# Fitting a helical minibinder to Csl4

How can a small helical protein cover a surface where greasy side chains lie among charges and exposed backbone groups? Burying hydrocarbon pays only if the shapes fit, and polar groups stripped of water need new partners. This is the problem posed by a patch of strands and loops on our target, the exosome complex component Csl4 of Schizosaccharomyces pombe.

Target sequence: MNLVLPGQVVARGAPNGEGTVKRGDYIISTRTGIFDPEKNSVTYPRKVEETAVLPNVGSIVLARVSRINARQATVNISVVDDVCTKDEFQGVIHVQDIRATEKNKVKVQNSFRPGDIVRALVISLGDGSSYFLTTARNDLGVIFAQSSETGEQMFPVDYQHMQTKSGYTEMRKCAKPILDE

Starting 64-residue binder: MYKEELDEILEEFKSGKIPFMMLIAKMLKLMRKAIRESDDKSEENYARINKYVYEKLINAINEQ

Predicted complex (target, then binder):
Amino acid sequence: MNLVLPGQVVARGAPNGEGTVKRGDYIISTRTGIFDPEKNSVTYPRKVEETAVLPNVGSIVLARVSRINARQATVNISVVDDVCTKDEFQGVIHVQDIRATEKNKVKVQNSFRPGDIVRALVISLGDGSSYFLTTARNDLGVIFAQSSETGEQMFPVDYQHMQTKSGYTEMRKCAKPILDE
Amino acid sequence: MYKEELDEILEEFKSGKIPFMMLIAKMLKLMRKAIRESDDKSEENYARINKYVYEKLINAINEQ
Repeated sequence: MNLVLPGQVVARGAPNGEGTVKRGDYIISTRTGIFDPEKNSVTYPRKVEETAVLPNVGSIVLARVSRINARQATVNISVVDDVCTKDEFQGVIHVQDIRATEKNKVKVQNSFRPGDIVRALVISLGDGSSYFLTTARNDLGVIFAQSSETGEQMFPVDYQHMQTKSGYTEMRKCAKPILDE
Repeated sequence: MYKEELDEILEEFKSGKIPFMMLIAKMLKLMRKAIRESDDKSEENYARINKYVYEKLINAINEQ
């Protein structure tokens, strides 16, 4: 991070950007800020908004899968109701909470993999260490993943298929892009 | 219109103003808005919007 001060020369021979002026061949900062050499601009760093928002029953969360076993997926929650949280929270999606239908056929390893990004609903404040989550709704489930076979990023194309840009597919419990709730 | 908003979100991410998980959150919110506002309610149009948004997202991630 290159902090610059008012009056400091930050570039030569180029058009000035936000927070700078051109004087002769020199670009001069007009304020305190961080210099961006690609735009020849000086701006104040903008912090990601940090909040003390906690997951609550009924919250929609985004989380990353950290580990799975035959009974559940463990996830780290970092977005609650479209707000990035200050701390991560642990969540668990039990196998019976993965799908609304055909629950006896659901396998955790065919639904989630470590590293997947999941949209889920908080159904219980849990046991004090983990929130209990569900993806048993069509708009909940995996929204972004990386293929272990190709290394490519994948996005959902239907309720059970993730697809790469090249057309390769893998199975997950996917979130459809929209449901009218 | 959502395409311009998407480009703005992607620039926020590329410039380091928002972290990855916030990029994903904003992208989903925008995609839901685009589908909701579209006059074409067919599954084909929803798939087209979904594909467009995600492919732009993936390209931006790979350009880092």

All structures here are computed, and every effect on binding is judged from those models rather than measured. Each variant is built on the working design, the best so far, and compared with it. Edits are always in the binder, and target residues are identified as such.

## The contact faces of helices 2 and 3

What does a larger ring do in helix 3, with Tyr46Trp?

Prediction: The edit is computed to be strongly unfavorable. Tyrosine rests against target Ile178, whereas tryptophan meets target Val157, Lys176 and Pro177. Farther along, binder Ile58 loses target Phe144 and Phe155, suggesting that the bulkier ring shifts how the helix sits.

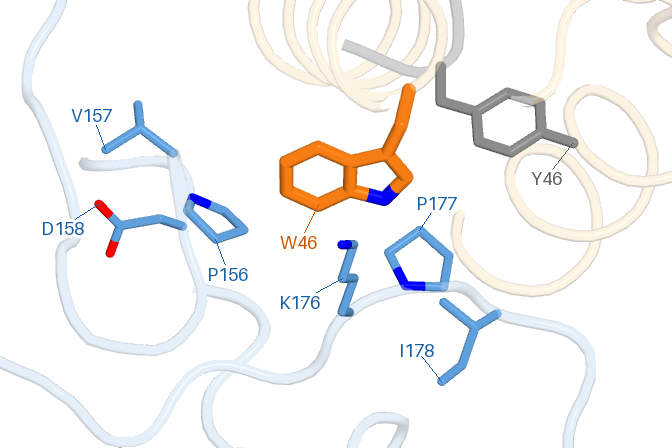
Tyr46Trp near target Val157, Lys176, Pro177 and Ile178, with the old side chain gray, the new one orange and target residues blue. Throughout, dashed lines are the polar contacts of just the one model drawn; a bond that most other predictions lack is treated as absent in the text.

What if Lys14Leu, Leu28Gly, Tyr46Pro and Asn59Asp come together, across all three helices?

Prediction: The set is computed to be neutral and is not kept. Gly28 gives up target Leu62 and Ile143, while Asp59 turns a hydrogen bond with target Lys165 into a salt bridge. Pro46 retains target Ile178, and position 14 stays off the interface. Losses and gains may cancel.

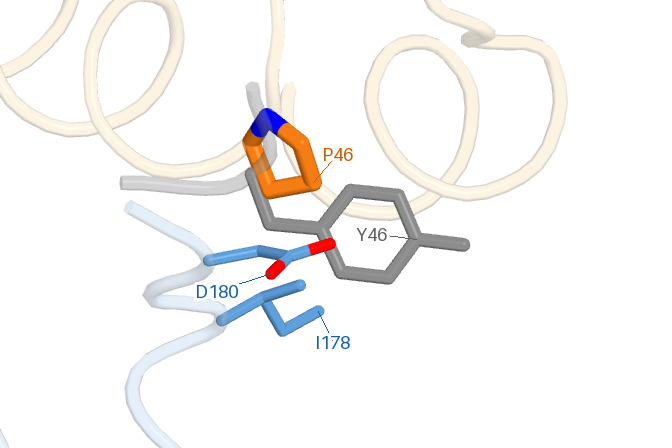
Tyr46Pro beside target Ile178 and Asp180.

Does moving a side-chain branch matter, as in Ile24Leu in helix 2?

Prediction: This edit is computed to be favorable, and Leu24 joins the working design. Isoleucine only grazes the target, but leucine settles against target Ile117, Ile143 and Phe144. The two are the same size, so branching farther from the backbone probably suits this hydrophobic patch better.

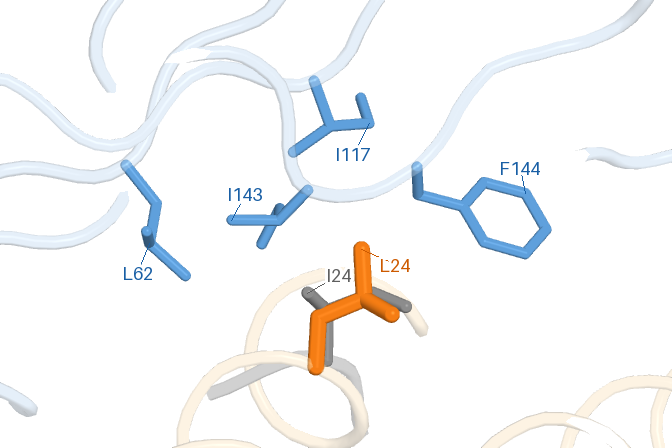
Ile24Leu with target Leu62, Ile117, Ile143 and Phe144.

How do Met21Ile and Arg32Ser in helix 2 fare alongside Asn50Trp and Ile58Leu in helix 3?

Prediction: Together they are computed to be strongly unfavorable. Ile21 trades target Ala63 for Val79, Ser32 bonds to the backbone of target Leu179, and Leu58 loses target Phe155. Binder positions 50 and 54 lose their hydrogen bonds to the target backbone at Pro156 and Ile143. Helix 3 may be unseated, though no single edit can be blamed.

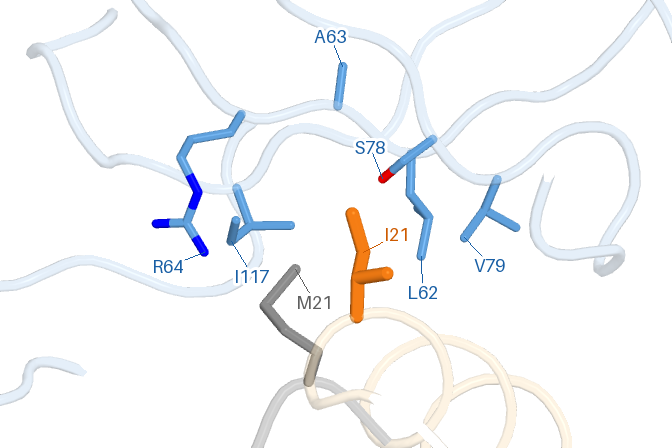
Met21Ile among target Leu62, Ala63, Val79 and Ile117.

What follows when Phe20Leu removes a ring at the start of helix 2?

Prediction: The computed result is about the same, and Phe20 stays. Its contact with target Phe144 disappears and leucine finds no steady replacement, so the ring seems to contribute little.

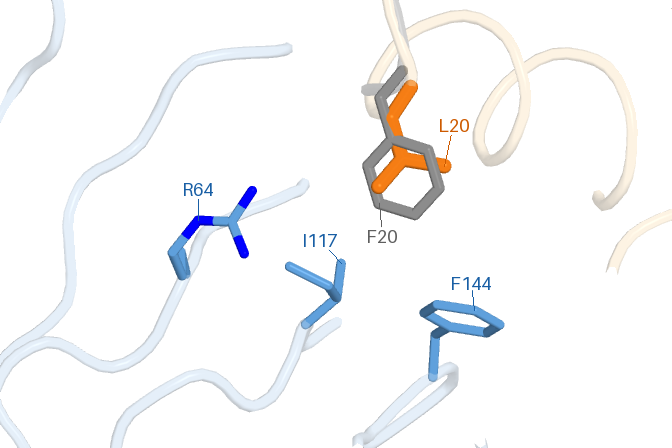
Phe20Leu near target Arg64, Ile117 and Phe144.

Does branching matter midway along helix 2, with Leu28Ile?

Prediction: The swap is computed to be neutral and is set aside. Both isomers reach target Ile143, and isoleucine also meets target Arg119. This position appears less particular about shape than position 24.

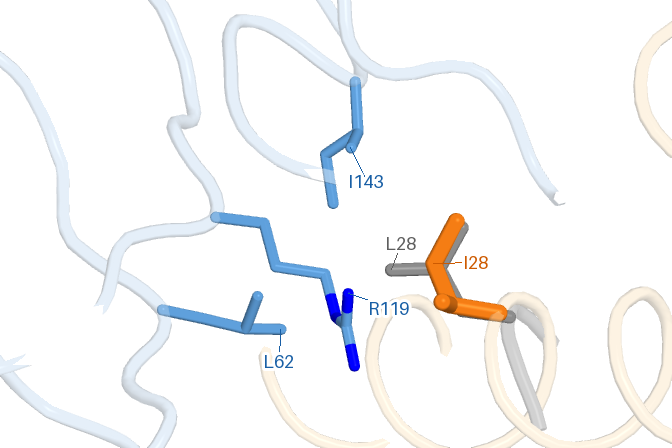
Leu28Ile with target Leu62, Arg119 and Ile143.

What about a longer, charged side chain in helix 3, Asn50Arg?

Prediction: Little change is computed, so Asn50 remains. Arginine preserves the hydrogen bond to the backbone of target Pro156 and adds one to target Val157, while binder Glu43 loses its salt bridge with target Lys176. Either hydrogen-bond donor seems to serve.

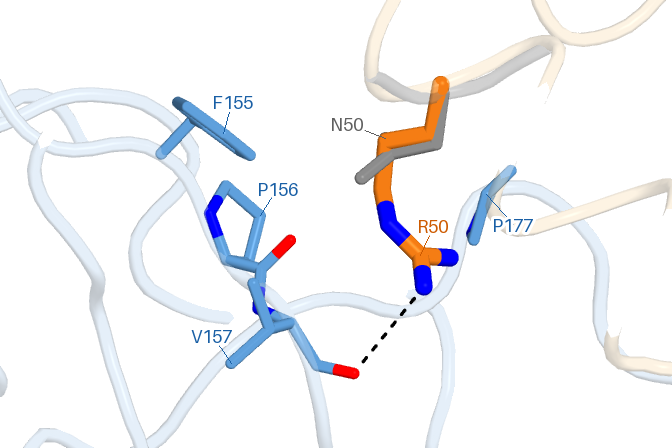
Asn50Arg beside target Phe155, Pro156, Val157 and Pro177.

## Helix 3 and the rim of the interface

What happens when Met27Ser in helix 2 accompanies Tyr46Trp, Asn59Asp and Ile61Val in helix 3?

Prediction: The combination is computed to be slightly favorable, and all four edits enter the working design. Trp46 lies against target Val157, Lys176 and Pro177, and Asp59 pairs its charge with target Lys165. Ser27 makes no steady contact. Binder positions 57 and 61 release target Phe144 as binder Tyr54 and Ile58 engage it. Tyr46Trp alone fares badly in the starting design, so its effect probably depends on context, and the credit here cannot be divided.

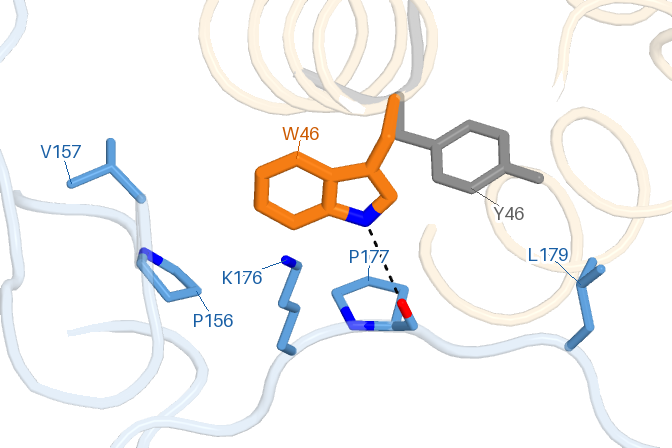
Tyr46Trp with target Val157, Lys176, Pro177 and Leu179.

How does helix 3 respond to Leu57Ile?

Prediction: The edit is computed to be neutral and is dropped. Leu57 now has no steady target contact, and isoleucine merely brushes target Phe144, presumably burying little extra surface.

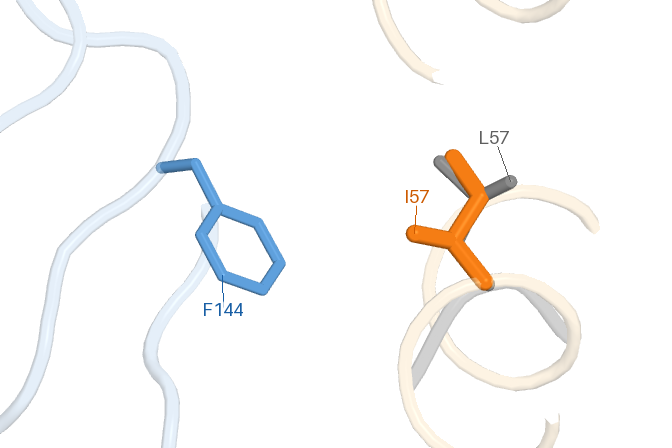
Leu57Ile near target Phe144.

What does a charge do in the loop before helix 2, with Ile18Arg?

Prediction: Arginine is computed to be unfavorable. Neither side chain has a steady partner on the target, and the contacts do not explain the result.

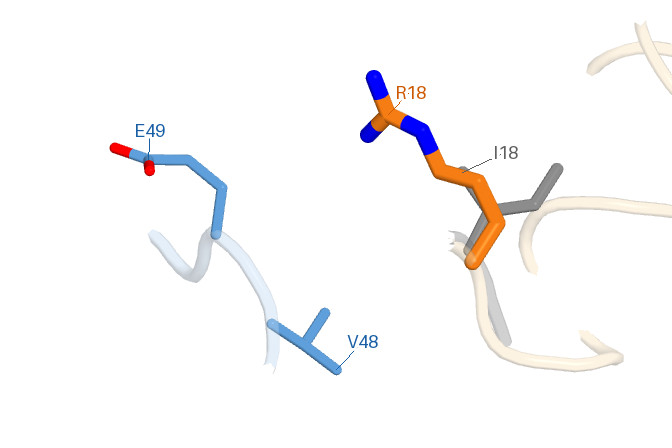
Ile18Arg with target Val48 and Glu49.

Suppose Trp46Ser shrinks the large side chain early in helix 3: what then?

Prediction: The change is computed to be roughly neutral, and Trp46 stays. Serine touches target Ile178 in place of Val157, Lys176 and Pro177. The ring's broad contact therefore looks dispensable.

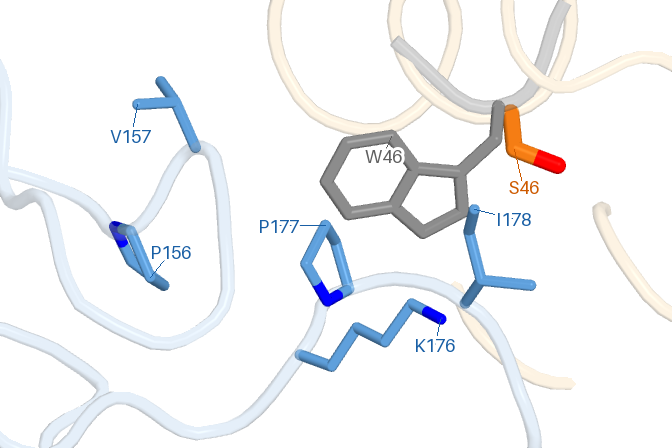
Trp46Ser among target Val157, Lys176, Pro177 and Ile178.

## Side chains along the flanks

What comes of reversing a charge in helix 2, with Arg32Glu?

Prediction: The reversal is computed to be neutral and is not adopted. Arg32 sits near the like charge of target Arg119, whereas glutamate forms a salt bridge with it. The cost of taking water from both charges may offset their attraction.

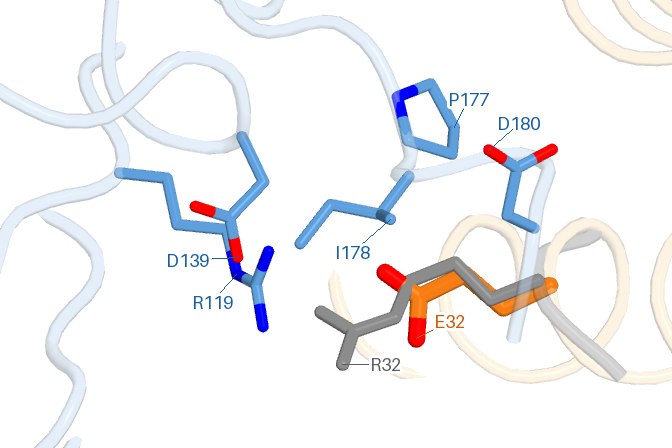
Arg32Glu near target Arg119, Asp139 and Pro177.

How does a stiff ring compare with a flexible chain, in the helix 2 edit Met22Tyr?

Prediction: The two are computed to be about equal, so Met22 is retained. Methionine spreads across target Val79, Asp82, Val83 and Cys84, while tyrosine meets target Val48 and Cys84. A new salt bridge from binder Glu12 to target Lys47 may help compensate.

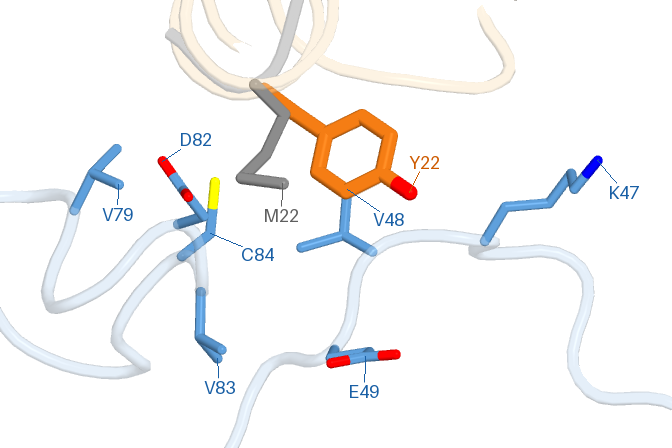
Met22Tyr with target Val48, Val79, Asp82, Val83 and Cys84.

What if an amide becomes an acid near the tip of helix 3, through Asn62Asp?

Prediction: No real difference is computed, and the working design stands. The hydrogen bond to target Gln153 fades to a glancing contact. At a helix end, water may replace such a bond cheaply.

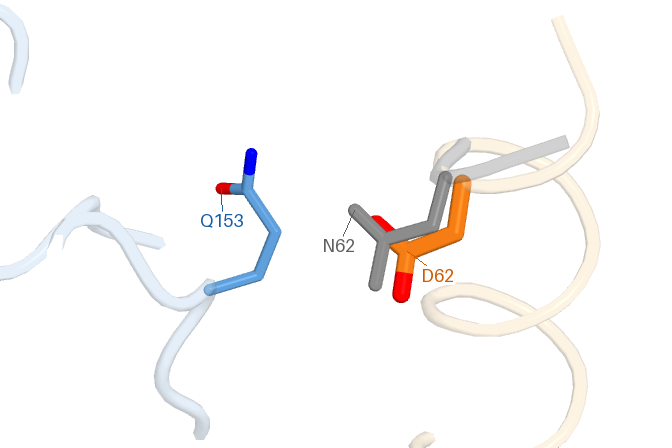
Asn62Asp beside target Gln153.

How does Phe20Leu behave in the present working design?

Prediction: Again it is computed to be neutral and is left out. Leucine only skims target Arg64, Ile117 and Phe144, supporting the inference that the ring's steadier contact with target Phe144 is optional.

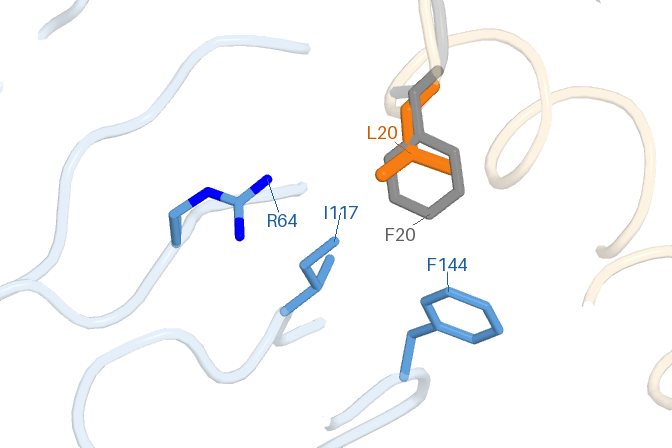
Phe20Leu with target Arg64, Ile117 and Phe144.

## Across the two-helix surface

What is the effect of Pro19His in the loop, Arg36Val in helix 2, and Lys51Val and Ile58Leu in helix 3?

Prediction: This variant is computed to be strongly unfavorable. His19 reaches target Leu3, Thr32 and Tyr44, the valines make little or no contact, and Leu58 keeps isoleucine's partners. Meanwhile binder Met22 loses target Asp82 and Val83, and binder Tyr54 loses target Phe144. The binder may shift, but the contacts single out no culprit.

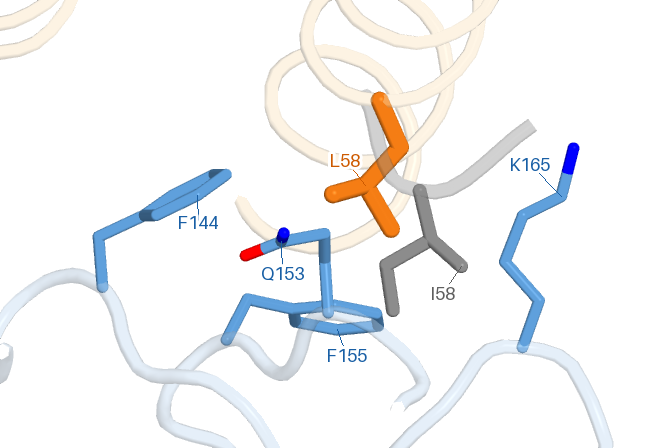
Ile58Leu among target Phe144, Gln153, Phe155 and Lys165.

And Leu24Ile and Ala25Pro in helix 2, combined with Ile49Leu and Ile58Ala in helix 3?

Prediction: These edits are computed to be strongly unfavorable, and the binder cannot be placed reliably on the target. Proline lacks the backbone NH that a helix needs, Ile24 undoes an earlier gain, and alanine shortens a side chain that covered target Phe144 and Phe155. Any of these could contribute.

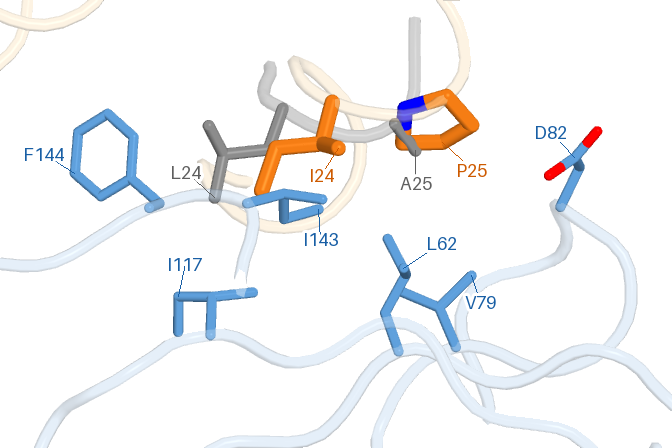
Leu24Ile and Ala25Pro with target Leu62, Val79, Ile117, Ile143 and Phe144.

What does Ala47Lys, a long cationic side chain early in helix 3, do?

Prediction: Lysine is computed to be slightly favorable and is carried forward. Alanine has no steady contact, and lysine only just reaches target Val157. Binder Ile35 and Asn50 gain target Pro177, while binder Glu43 loses its salt bridge with target Lys176. The small benefit may be indirect.

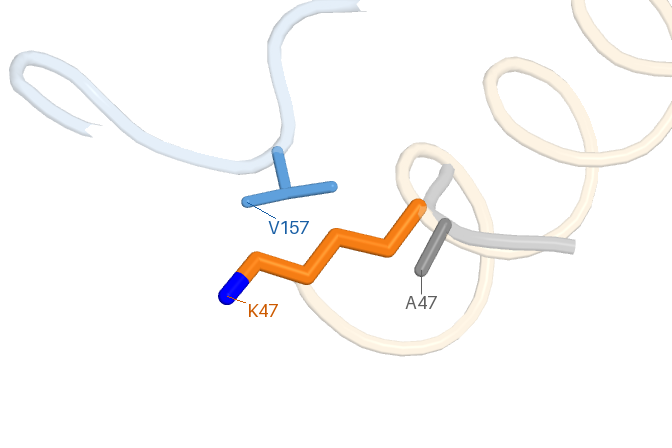
Ala47Lys near target Val157.

## The interface as a whole

The best design carries Ile24Leu, Met27Ser, Tyr46Trp, Ala47Lys, Asn59Asp and Ile61Val. Its interface is modelled with confidence and is computed to be far more favorable than that of the start.

Final sequence: MYKEELDEILEEFKSGKIPFMMLLAKSLKLMRKAIRESDDKSEENWKRINKYVYEKLIDAVNEQ

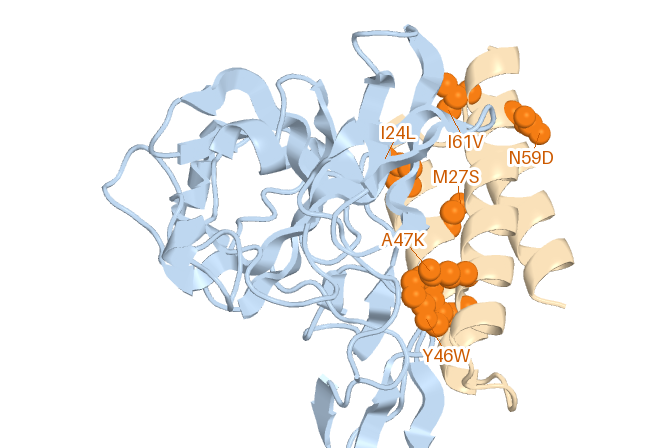
The whole final complex, with the target pale blue, the binder pale orange and side chains that differ from the start as orange spheres.

So what does Csl4 want from a binder? The predictions favor a hydrophobic face on helix 2, with Met21 against target Leu62, Ala63 and Ile117, and Leu24 against target Ile117, Ile143 and Phe144. Leucine over isoleucine at position 24 is the clearest gain from a single edit.

On helix 3, the favored models have a hydrogen-bond donor at position 50 for the backbone of target Pro156, and Tyr54 bonding to the backbone of target Ile143. Binder Tyr54 and Ile58 together cover target Phe144 and Phe155, with binder Asp59 pairing with target Lys165 nearby. This evidence is less direct: Tyr54 is never edited, and Ile58 changes only alongside other edits, though always with a large predicted loss.

Binder positions 20, 22, 28, 32, 57 and 62 tolerate the single edits tried, and position 46 needs no large ring. The predictions argue against arginine at position 18 and, more tentatively, against proline within helix 2, replacing Ile58 or sacrificing the hydrogen bonds to the target backbone. They favor well-fitted hydrophobic side chains over simply adding bulk or salt bridges.